Side-chain choices for a minibinder against a Streptococcus conserved domain protein

This site on the Streptococcus conserved domain protein poses a problem of mixed chemistry. Aliphatic side chains lie among charged residues, histidines and exposed loop backbone, so a binder has to cover nonpolar surface without leaving polar groups buried and unpaired.

Target sequence: MSQDLLVLAQQFSEEDKAILAAIEQRLVFQVFDSQAALALGALLVEEAVAFGEEPAIRMERLSDGAAIFQYIGNSGGERNIGFAERKMAAVRSTGYSSLYSLALLGDNPQFLDLEATLPVAGAIPIRVDGAMVAILGISGLHHGNDHRLLMVALSKYLGVDLPEYEGLII

The starting binder is a helical miniprotein of 80 residues: MSEEARELLRKYARKIGFKIREDVLAEAERIRERIDDPSLTEDELFVEGFLEAGRRHYPDHPLIVALLASELFQELRRRR

Co-folded model of the target and the binder:
Amino acid sequence: MSQDLLVLAQQFSEEDKAILAAIEQRLVFQVFDSQAALALGALLVEEAVAFGEEPAIRMERLSDGAAIFQYIGNSGGERNIGFAERKMAAVRSTGYSSLYSLALLGDNPQFLDLEATLPVAGAIPIRVDGAMVAILGISGLHHGNDHRLLMVALSKYLGVDLPEYEGLII
Amino acid sequence: MSEEARELLRKYARKIGFKIREDVLAEAERIRERIDDPSLTEDELFVEGFLEAGRRHYPDHPLIVALLASELFQELRRRR
């Protein structure tokens, strides 16, 4: 897995990185409390049905580390939550989405501890007033749909248009 | 029927320096024939067959197998 990540990290163009960075700049929350986590979680589940997918979803509050939302789809299990947690660990380490963290690993192979983290699509920082206050992670979708589900759900939840990203999604 | 899908898969693998053995592609074809999903074309069913065969034959490269399957699936959908 770690060797695969090092190979895949080299597949991002400078344009790809710029688009991923621009997406993160648009993912701005006005508030993120327990009710927001529940509402966003419900939207993610609803959109997963439209995708025909069964995700594992987790949100952690940074102030105390509490899981303030968790959902495991009917075909999911502890393994899927474990993957989501490792993607979220990449976000905690870098302050960037887990997909963008993979792109940045290509510039610096020492950027992340690949035994402790999983820098692949599915996790994003939740920022309020510029500060990361929570982390959202999802896992268990097919064919790059971890990223695509996040983009659709976050665009709807925040009411914002997000740039199209056509680069690597793993 | 799956010839286009196989050629695309070889092309994508070659781009990242990964070589897929022909017996793995043959197994993907056999697996495809056993999947009954009317929402997928025959080429898309080959992608699912490759994902299963690739996981079995390349257990040390799970992310590469997943990427190749994903790239192929998305391209086949675009050409639909």
């Amino acid at each position: 897995m770690s060797q695969d990540l090092l190979v895949l990290a080299q597949q991002f163009s400078e344009e790809d990185k710029a688009i991923l960075a621009a997406i993160e700049q648009r993912l701005v929350f006005q508030v993120f409390d327990s009710q927001a986590a529940l509402a966003l979680g419900a939207l993610l589940v609803e959109e997963a049905v439209a995708f025909g997918e069964e995700p594992a979803i987790r949100m952690e509050r940074l102030s105390d580390g509490a899981a303030i939302f968790q959902y495991i789809g009917n075909s999911g299990g502890e393994r899927n939550i474990g993957f989501a947690e490792r993607k979220m660990a990449a976000v905690r380490s870098t302050g960037y989405s887990s997909l963008y963290s993979l792109a940045l690993l290509g510039d610096n192979p020492q950027f992340l501890d690949l035994e402790a983290t999983l820098p692949v699509a599915g996790a994003i920082p939740i920022r309020v007033d510029g500060a990361m206050v929570a982390i959202l992670g999802i896992s268990g979708l097919h064919h790059g749909n971890d990223h695509r589900l996040l983009m659709v759900a976050l665009s709807k939840y925040l009411g914002v248009d997000l740039p199209e990203y056509e680069g690597l999604i793993i | 029927m799956s010839e286009e899908a196989r050629e695309l898969l070889r092309k994508y693998a070659r781009k990242i320096g990964f070589k897929i053995r022909e017996d793995v592609l043959a197994e993907a074809e056999r697996i495809r024939e056993r999947i009954d999903d009317p929402s997928l074309t025959e080429d898309e069913l080959f992608v699912e067959g490759f994902l299963e065969a690739g996981r079995r034959h390349y257990p040390d490269h799970p992310l590469i197998v997943a990427l190749l399957a994903s790239e192929l699936f998305q391209e086949l959908r675009r050409r639909r």

All structures and binding effects described here come from a structure prediction model, and none has been measured at the bench.

At the start, the binder's fourth helix supplies most of the interface. Its Leu63 and Ile64, with His61 in the preceding loop, gather around target Asp4, while Leu67 lies against target Leu8 and Leu168. Farther along, binder Ser70, Phe73 and Gln74 meet target His143, as does Glu48 from helix 3. Binder Ile16, in helix 1, rests against target Gln11. Each mutant is made from the incumbent, meaning the best design so far, and is compared with it.

1. Ser70Leu ranks far lower than the starting design. In helix 4, binder Ser70 sits against target His143 and hydrogen-bonds to its backbone. Leucine removes the hydroxyl and adds bulk, which probably spoils a close polar fit. The model cannot place the mutant reliably, so this reading rests on the serine's contacts alone.

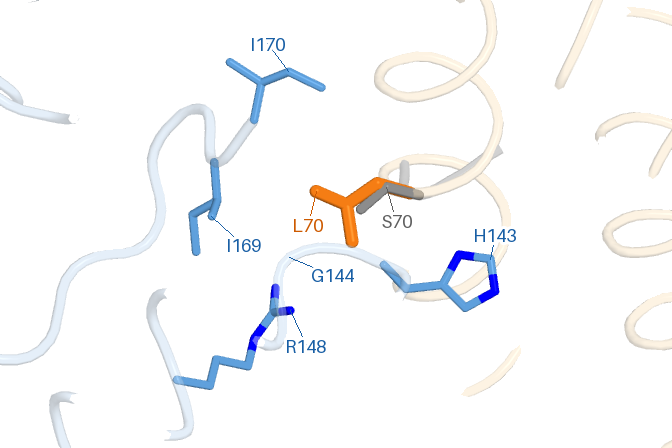
Ser70Leu laid onto the earlier design's pose, with the old side chain in gray, the new one in orange, and target residues including His143 and Ile169 in blue. Throughout, dashed lines are the polar contacts of just the one model drawn; some don't hold up in repeat predictions, and the text doesn't count them.

2. Phe73Ser decreases predicted affinity. The binder's phenylalanine, also in helix 4, leans against target His143, and the serine version has no dependable docking geometry. A small hydroxyl side chain presumably cannot replace the broad surface that an aromatic ring offers a histidine.

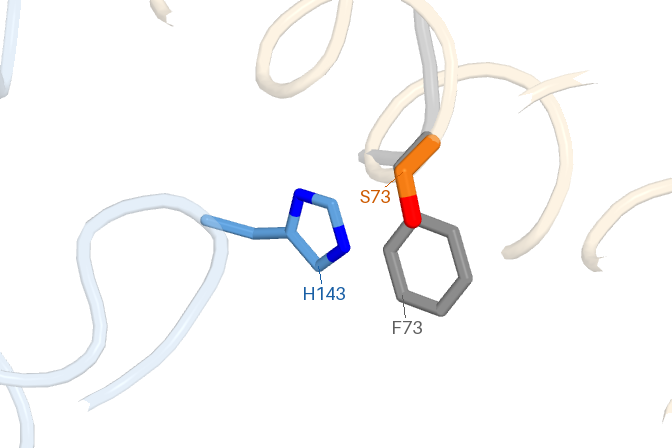
Phe73Ser, shown with target His143.

3. Glu71Trp outperforms the starting design in silico and is carried forward. Both the old and the new side chain at this helix 4 position only graze target Leu168. Tryptophan is a plausible neighbor for leucine, but the contacts do not explain the gain.

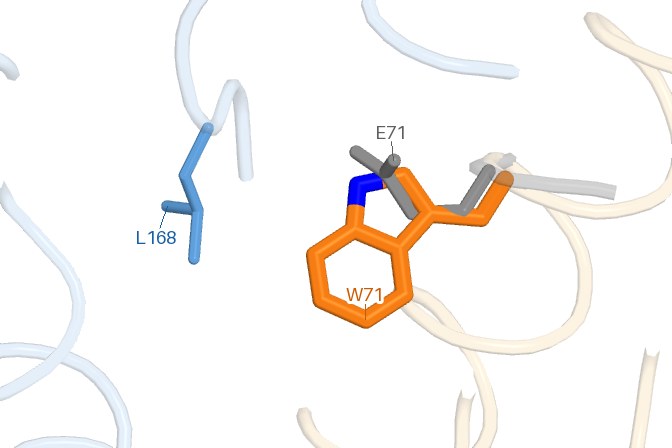
Glu71Trp, shown with target Leu168.

4. Leu51Tyr is inferior by the score to the incumbent, which now carries Trp71. Binder Leu51, in helix 3, makes only marginal contact with target His143, and the tyrosine mutant's placement is uncertain. With so little contact to lose, the cause of the drop is unclear.

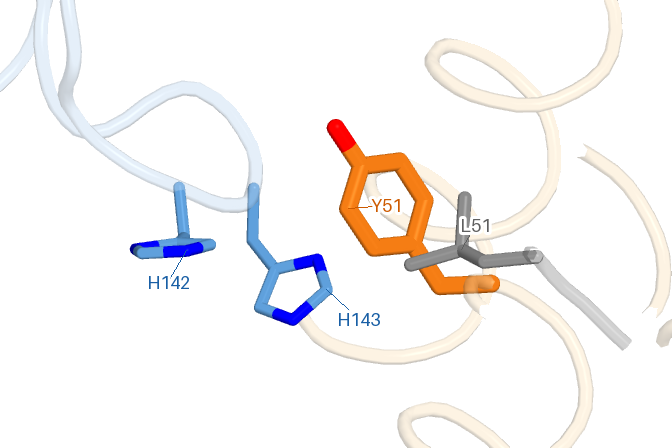
Leu51Tyr beside target His142 and His143.

5. His61Asn underperforms in silico by a wide margin. In the incumbent, this binder loop histidine both hydrogen-bonds to target Asp4 and rests against it. Asparagine can donate hydrogen bonds too, yet no trustworthy complex emerges. Its shorter amide may lack the reach or shape of the imidazole ring.

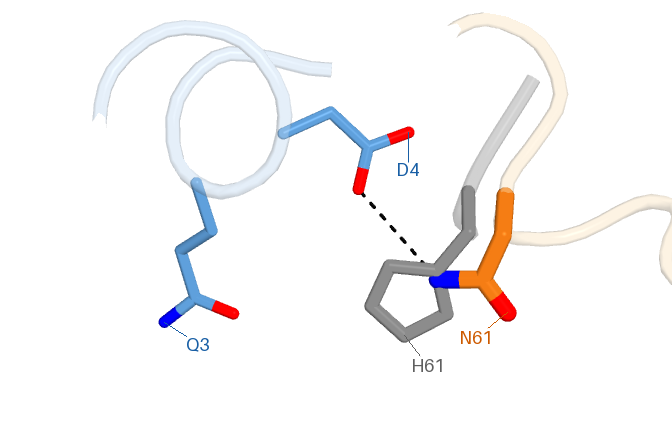
His61Asn near target Gln3 and Asp4.

6. His61Arg ranks lower than the incumbent. Arginine replaces the histidine's contacts with a salt bridge to target Asp4, which looks attractive on paper. However, binder Leu63 loses both its backbone hydrogen bond and its packing contact with that aspartate. The longer side chain seems to gain its charge pair at the expense of the surrounding fit.

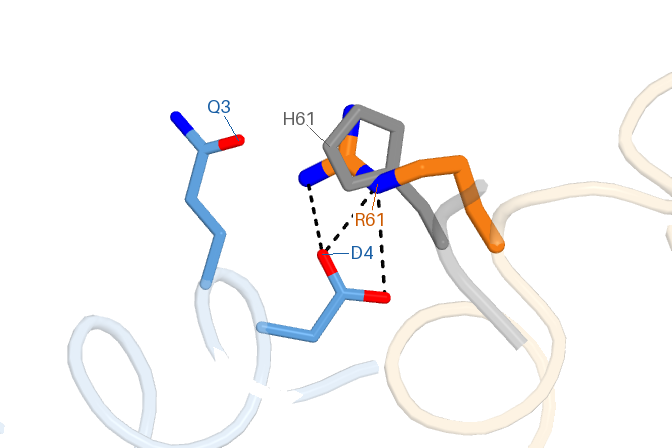
His61Arg near target Gln3 and Asp4.

7. With His61Ser, predicted affinity decreases sharply. The model finds no convincing bound arrangement, and serine is probably too short to reproduce the histidine's hydrogen bond to target Asp4. Taken with asparagine and arginine, this suggests that the loop position needs a donor of a particular size and shape.

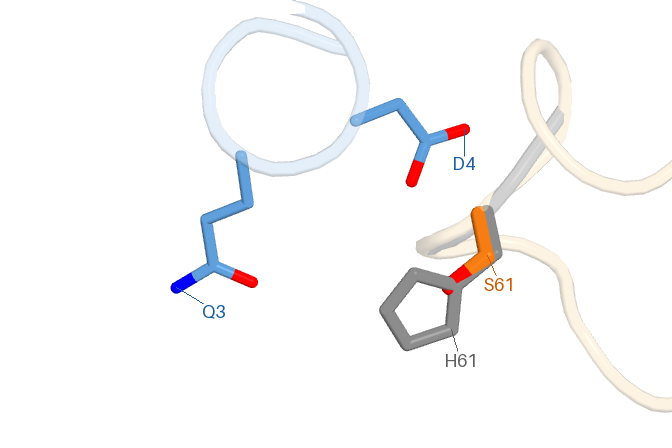
His61Ser laid onto the earlier design's pose, with target Gln3 and Asp4.

8. Leu63Tyr underperforms the incumbent in silico. Near the start of helix 4, binder Leu63 contacts target Met1, Asp4 and Leu5, and its backbone hydrogen-bonds to Asp4. Tyrosine keeps those neighbors and also reaches target Leu118, but the hydrogen bond disappears. The larger ring may shift the end of the helix, giving up a well-placed polar interaction for less useful surface.

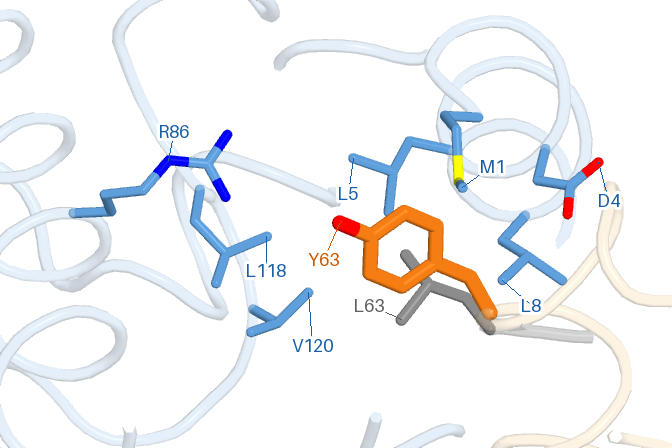
Leu63Tyr among target residues including Met1, Asp4, Leu5 and Leu118.

9. Pro62Tyr is inferior by the score. Binder Pro62 only brushes target Met1 and Asp4, and the mutant cannot be positioned with any certainty. Proline often suits the first turn of a helix, so its value here may lie in shaping the backbone between binder His61 and Leu63.

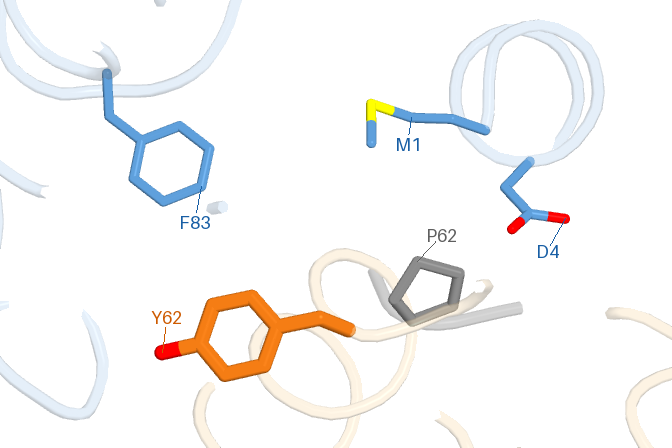
Pro62Tyr with target Met1, Asp4 and Phe83.

10. Val47Leu/Gln74Met ranks far lower, and neither mutation is kept. Binder Val47 in helix 3 has only glancing contact with target His143, whereas Gln74 in helix 4 hydrogen-bonds to that residue's backbone. No reliable complex is predicted for the pair. Methionine cannot reproduce the amide's hydrogen bonding, which makes it a reasonable suspect, but this mutant does not separate the two effects.

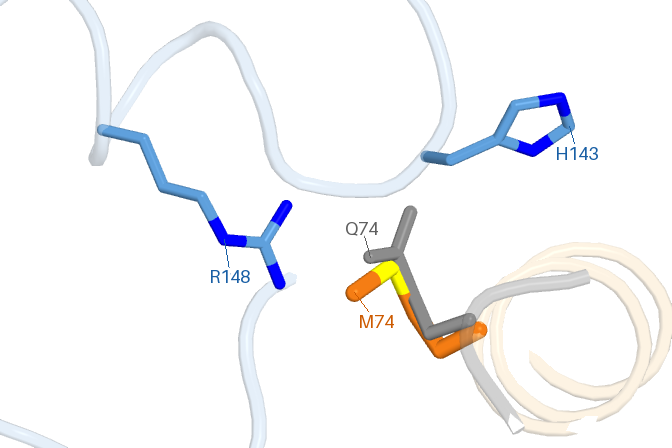
The Gln74Met mutation, shown with target His143 and Arg148.

11. Arg32Ala/Leu67Ala increases predicted affinity greatly, and both mutations join Trp71 in the incumbent. Binder position 32, in helix 2, has no consistent target contact before or after. In helix 4, Leu67 lies against target Leu168, while its alanine replacement meets target Leu8 and Ile170. Binder Ser70 gains a hydrogen bond to the backbone of target Ile169, Trp71 settles against target Leu168, and Gln74 hydrogen-bonds to target Arg148, although binder His61 loses its packing against target Asp4. A smaller residue at 67 may let the helix seat more closely, but neither mutation is tested alone, so the credit belongs to the pair.

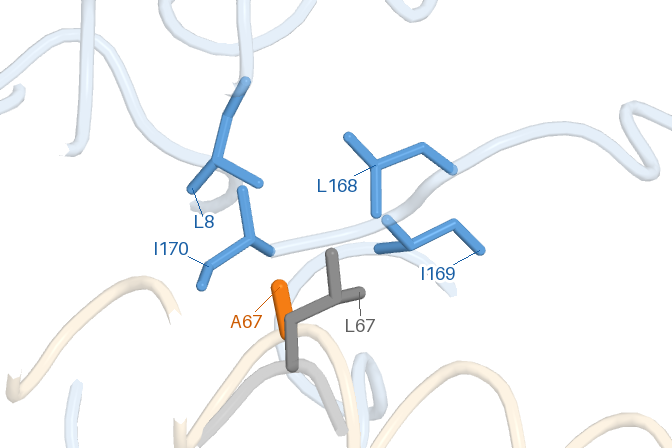
The Leu67Ala mutation with target Leu8, Leu168, Ile169 and Ile170.

12. Leu51Tyr, made in this new background, is superior by the score and is retained. Where leucine hardly reaches target His143, tyrosine lies against both His142 and His143, a sensible setting for a polar aromatic ring. Contacts also appear between binder Ile16 and target Val7, binder Val47 and target His143, and binder Phe73 and target Arg148. The same mutation ranks lower in mutant 4, and the backgrounds differ only by Arg32Ala/Leu67Ala. That pair may seat the binder so that the ring can be put to use.

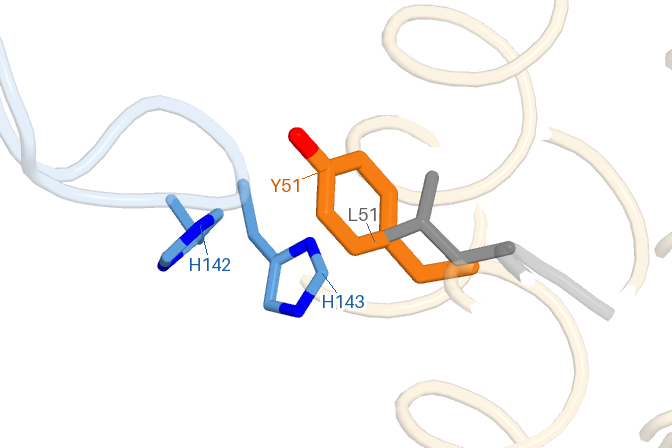
Leu51Tyr, shown with target His142 and His143.

13. Ile64Asn is far inferior by the score. Binder Ile64, in helix 4, sits against target Asp4, and the asparagine mutant yields no credible binding mode. A neighboring aspartate might seem to invite a polar partner, but the result suggests that the isoleucine's nonpolar bulk matters more. Asparagine is also less favorable within a helix.

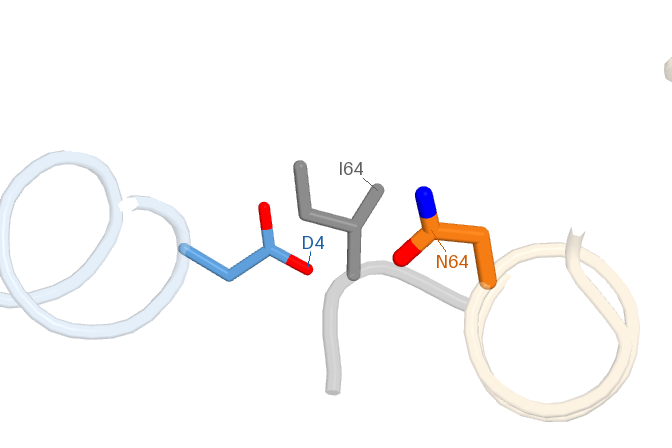
Ile64Asn laid onto the earlier design's pose, with target Asp4.

14. Val47Asn decreases predicted affinity. Binder Val47 by now rests against target His143, whereas asparagine only skims His142, and binder Glu48 loses its hydrogen bond to His143. Binder Glu42 picks up contact with target His143 and a hydrogen bond to target Asn145, but also comes close to the like-charged target Glu53. The polar substitution appears to rearrange this side of the interface unfavorably.

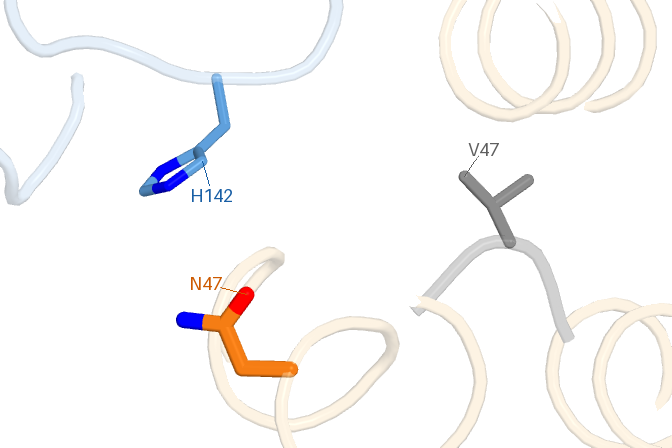
Val47Asn with target His142, the old binder being laid onto the new pose.

15. Val47Leu outperforms the incumbent in silico and is carried forward. Leucine keeps the contact with target His143, while binder Ile64 gains contact with target Leu8, Phe73 with target Asn145, and Arg77 with target Arg148. A somewhat longer aliphatic side chain may improve how the whole binder sits. This adds to the suspicion around Gln74Met in mutant 10, although the background has changed in between.

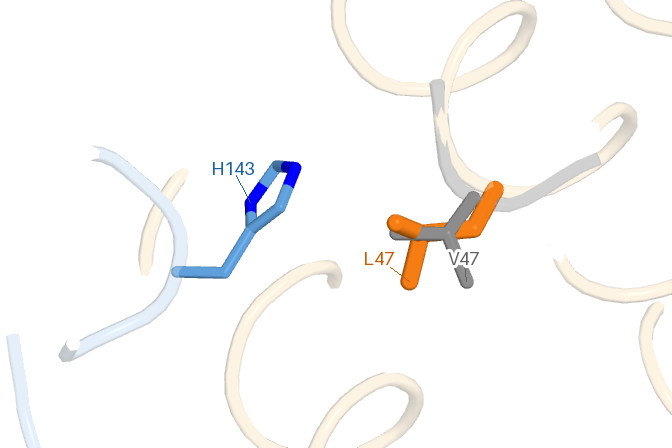
Val47Leu beside target His143.

16. Ala66Gln ranks about level with the incumbent, so alanine stays. Either residue at this helix 4 position makes only fleeting contact with target Ile170. The position probably lies at the rim of the interface, where the longer amide finds nothing useful to do.

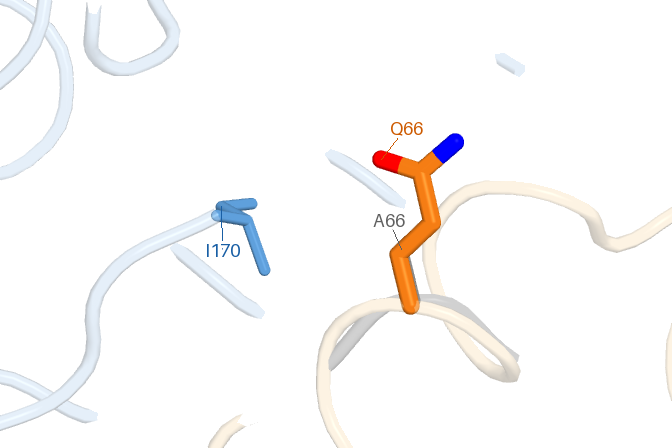
Ala66Gln beside target Ile170.

The best design of the series is mutant 15, which carries Arg32Ala/Val47Leu/Leu51Tyr/Leu67Ala/Glu71Trp. It ranks far higher than the start, and its interface is predicted with confidence.

Its sequence: MSEEARELLRKYARKIGFKIREDVLAEAERIAERIDDPSLTEDELFLEGFYEAGRRHYPDHPLIVAALASWLFQELRRRR

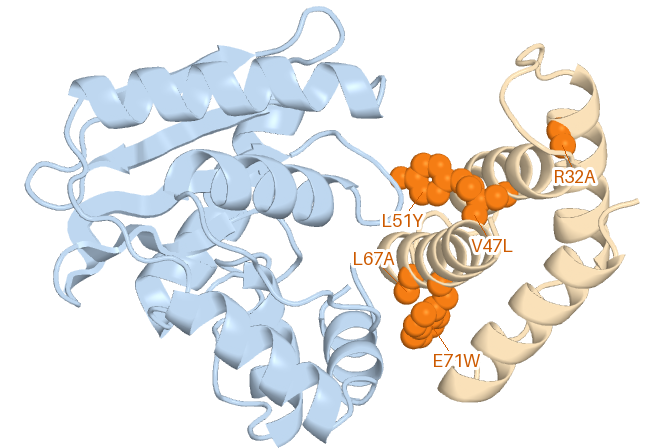
The whole final complex, with the target in pale blue, the binder in pale orange, and the side chains that differ from the start as orange spheres.

So what does this target want from a binder? Around target Asp4 and the nearby Met1, Leu5 and Leu8, the predictions favor a hydrogen-bonding histidine at binder position 61 and aliphatic residues at 63 and 64. In the middle of helix 4 they favor alanine at 67, with the caveat that it arrives together with Ala32. Tryptophan is preferred to glutamate at 71, where in the final model it lies against target Gln11 and Leu168. Binder Ile16 covers target Val7 and Gln11, though no alternative is tested.

Around target His143, the predictions favor an enclosure of nonpolar and aromatic side chains: leucine at binder position 47, phenylalanine at 73 and, once the alanine pair is present, tyrosine at 51. Polar residues complete the fit. Binder Glu48 hydrogen-bonds to target His143, the small Ser70 to the backbone of target His143 and Ile169, and Gln74, in the final model, to the backbone of target Glu166 and Gly167.

On the binder, the predictions argue against small polar replacements at 47, 64 and 73, leucine at 70, tyrosine at 62 or 63, and probably methionine at 74. They also disfavor every replacement tried for His61. An added salt bridge or extra surface near target Asp4 does not pay in these models when an existing backbone hydrogen bond is lost along with it.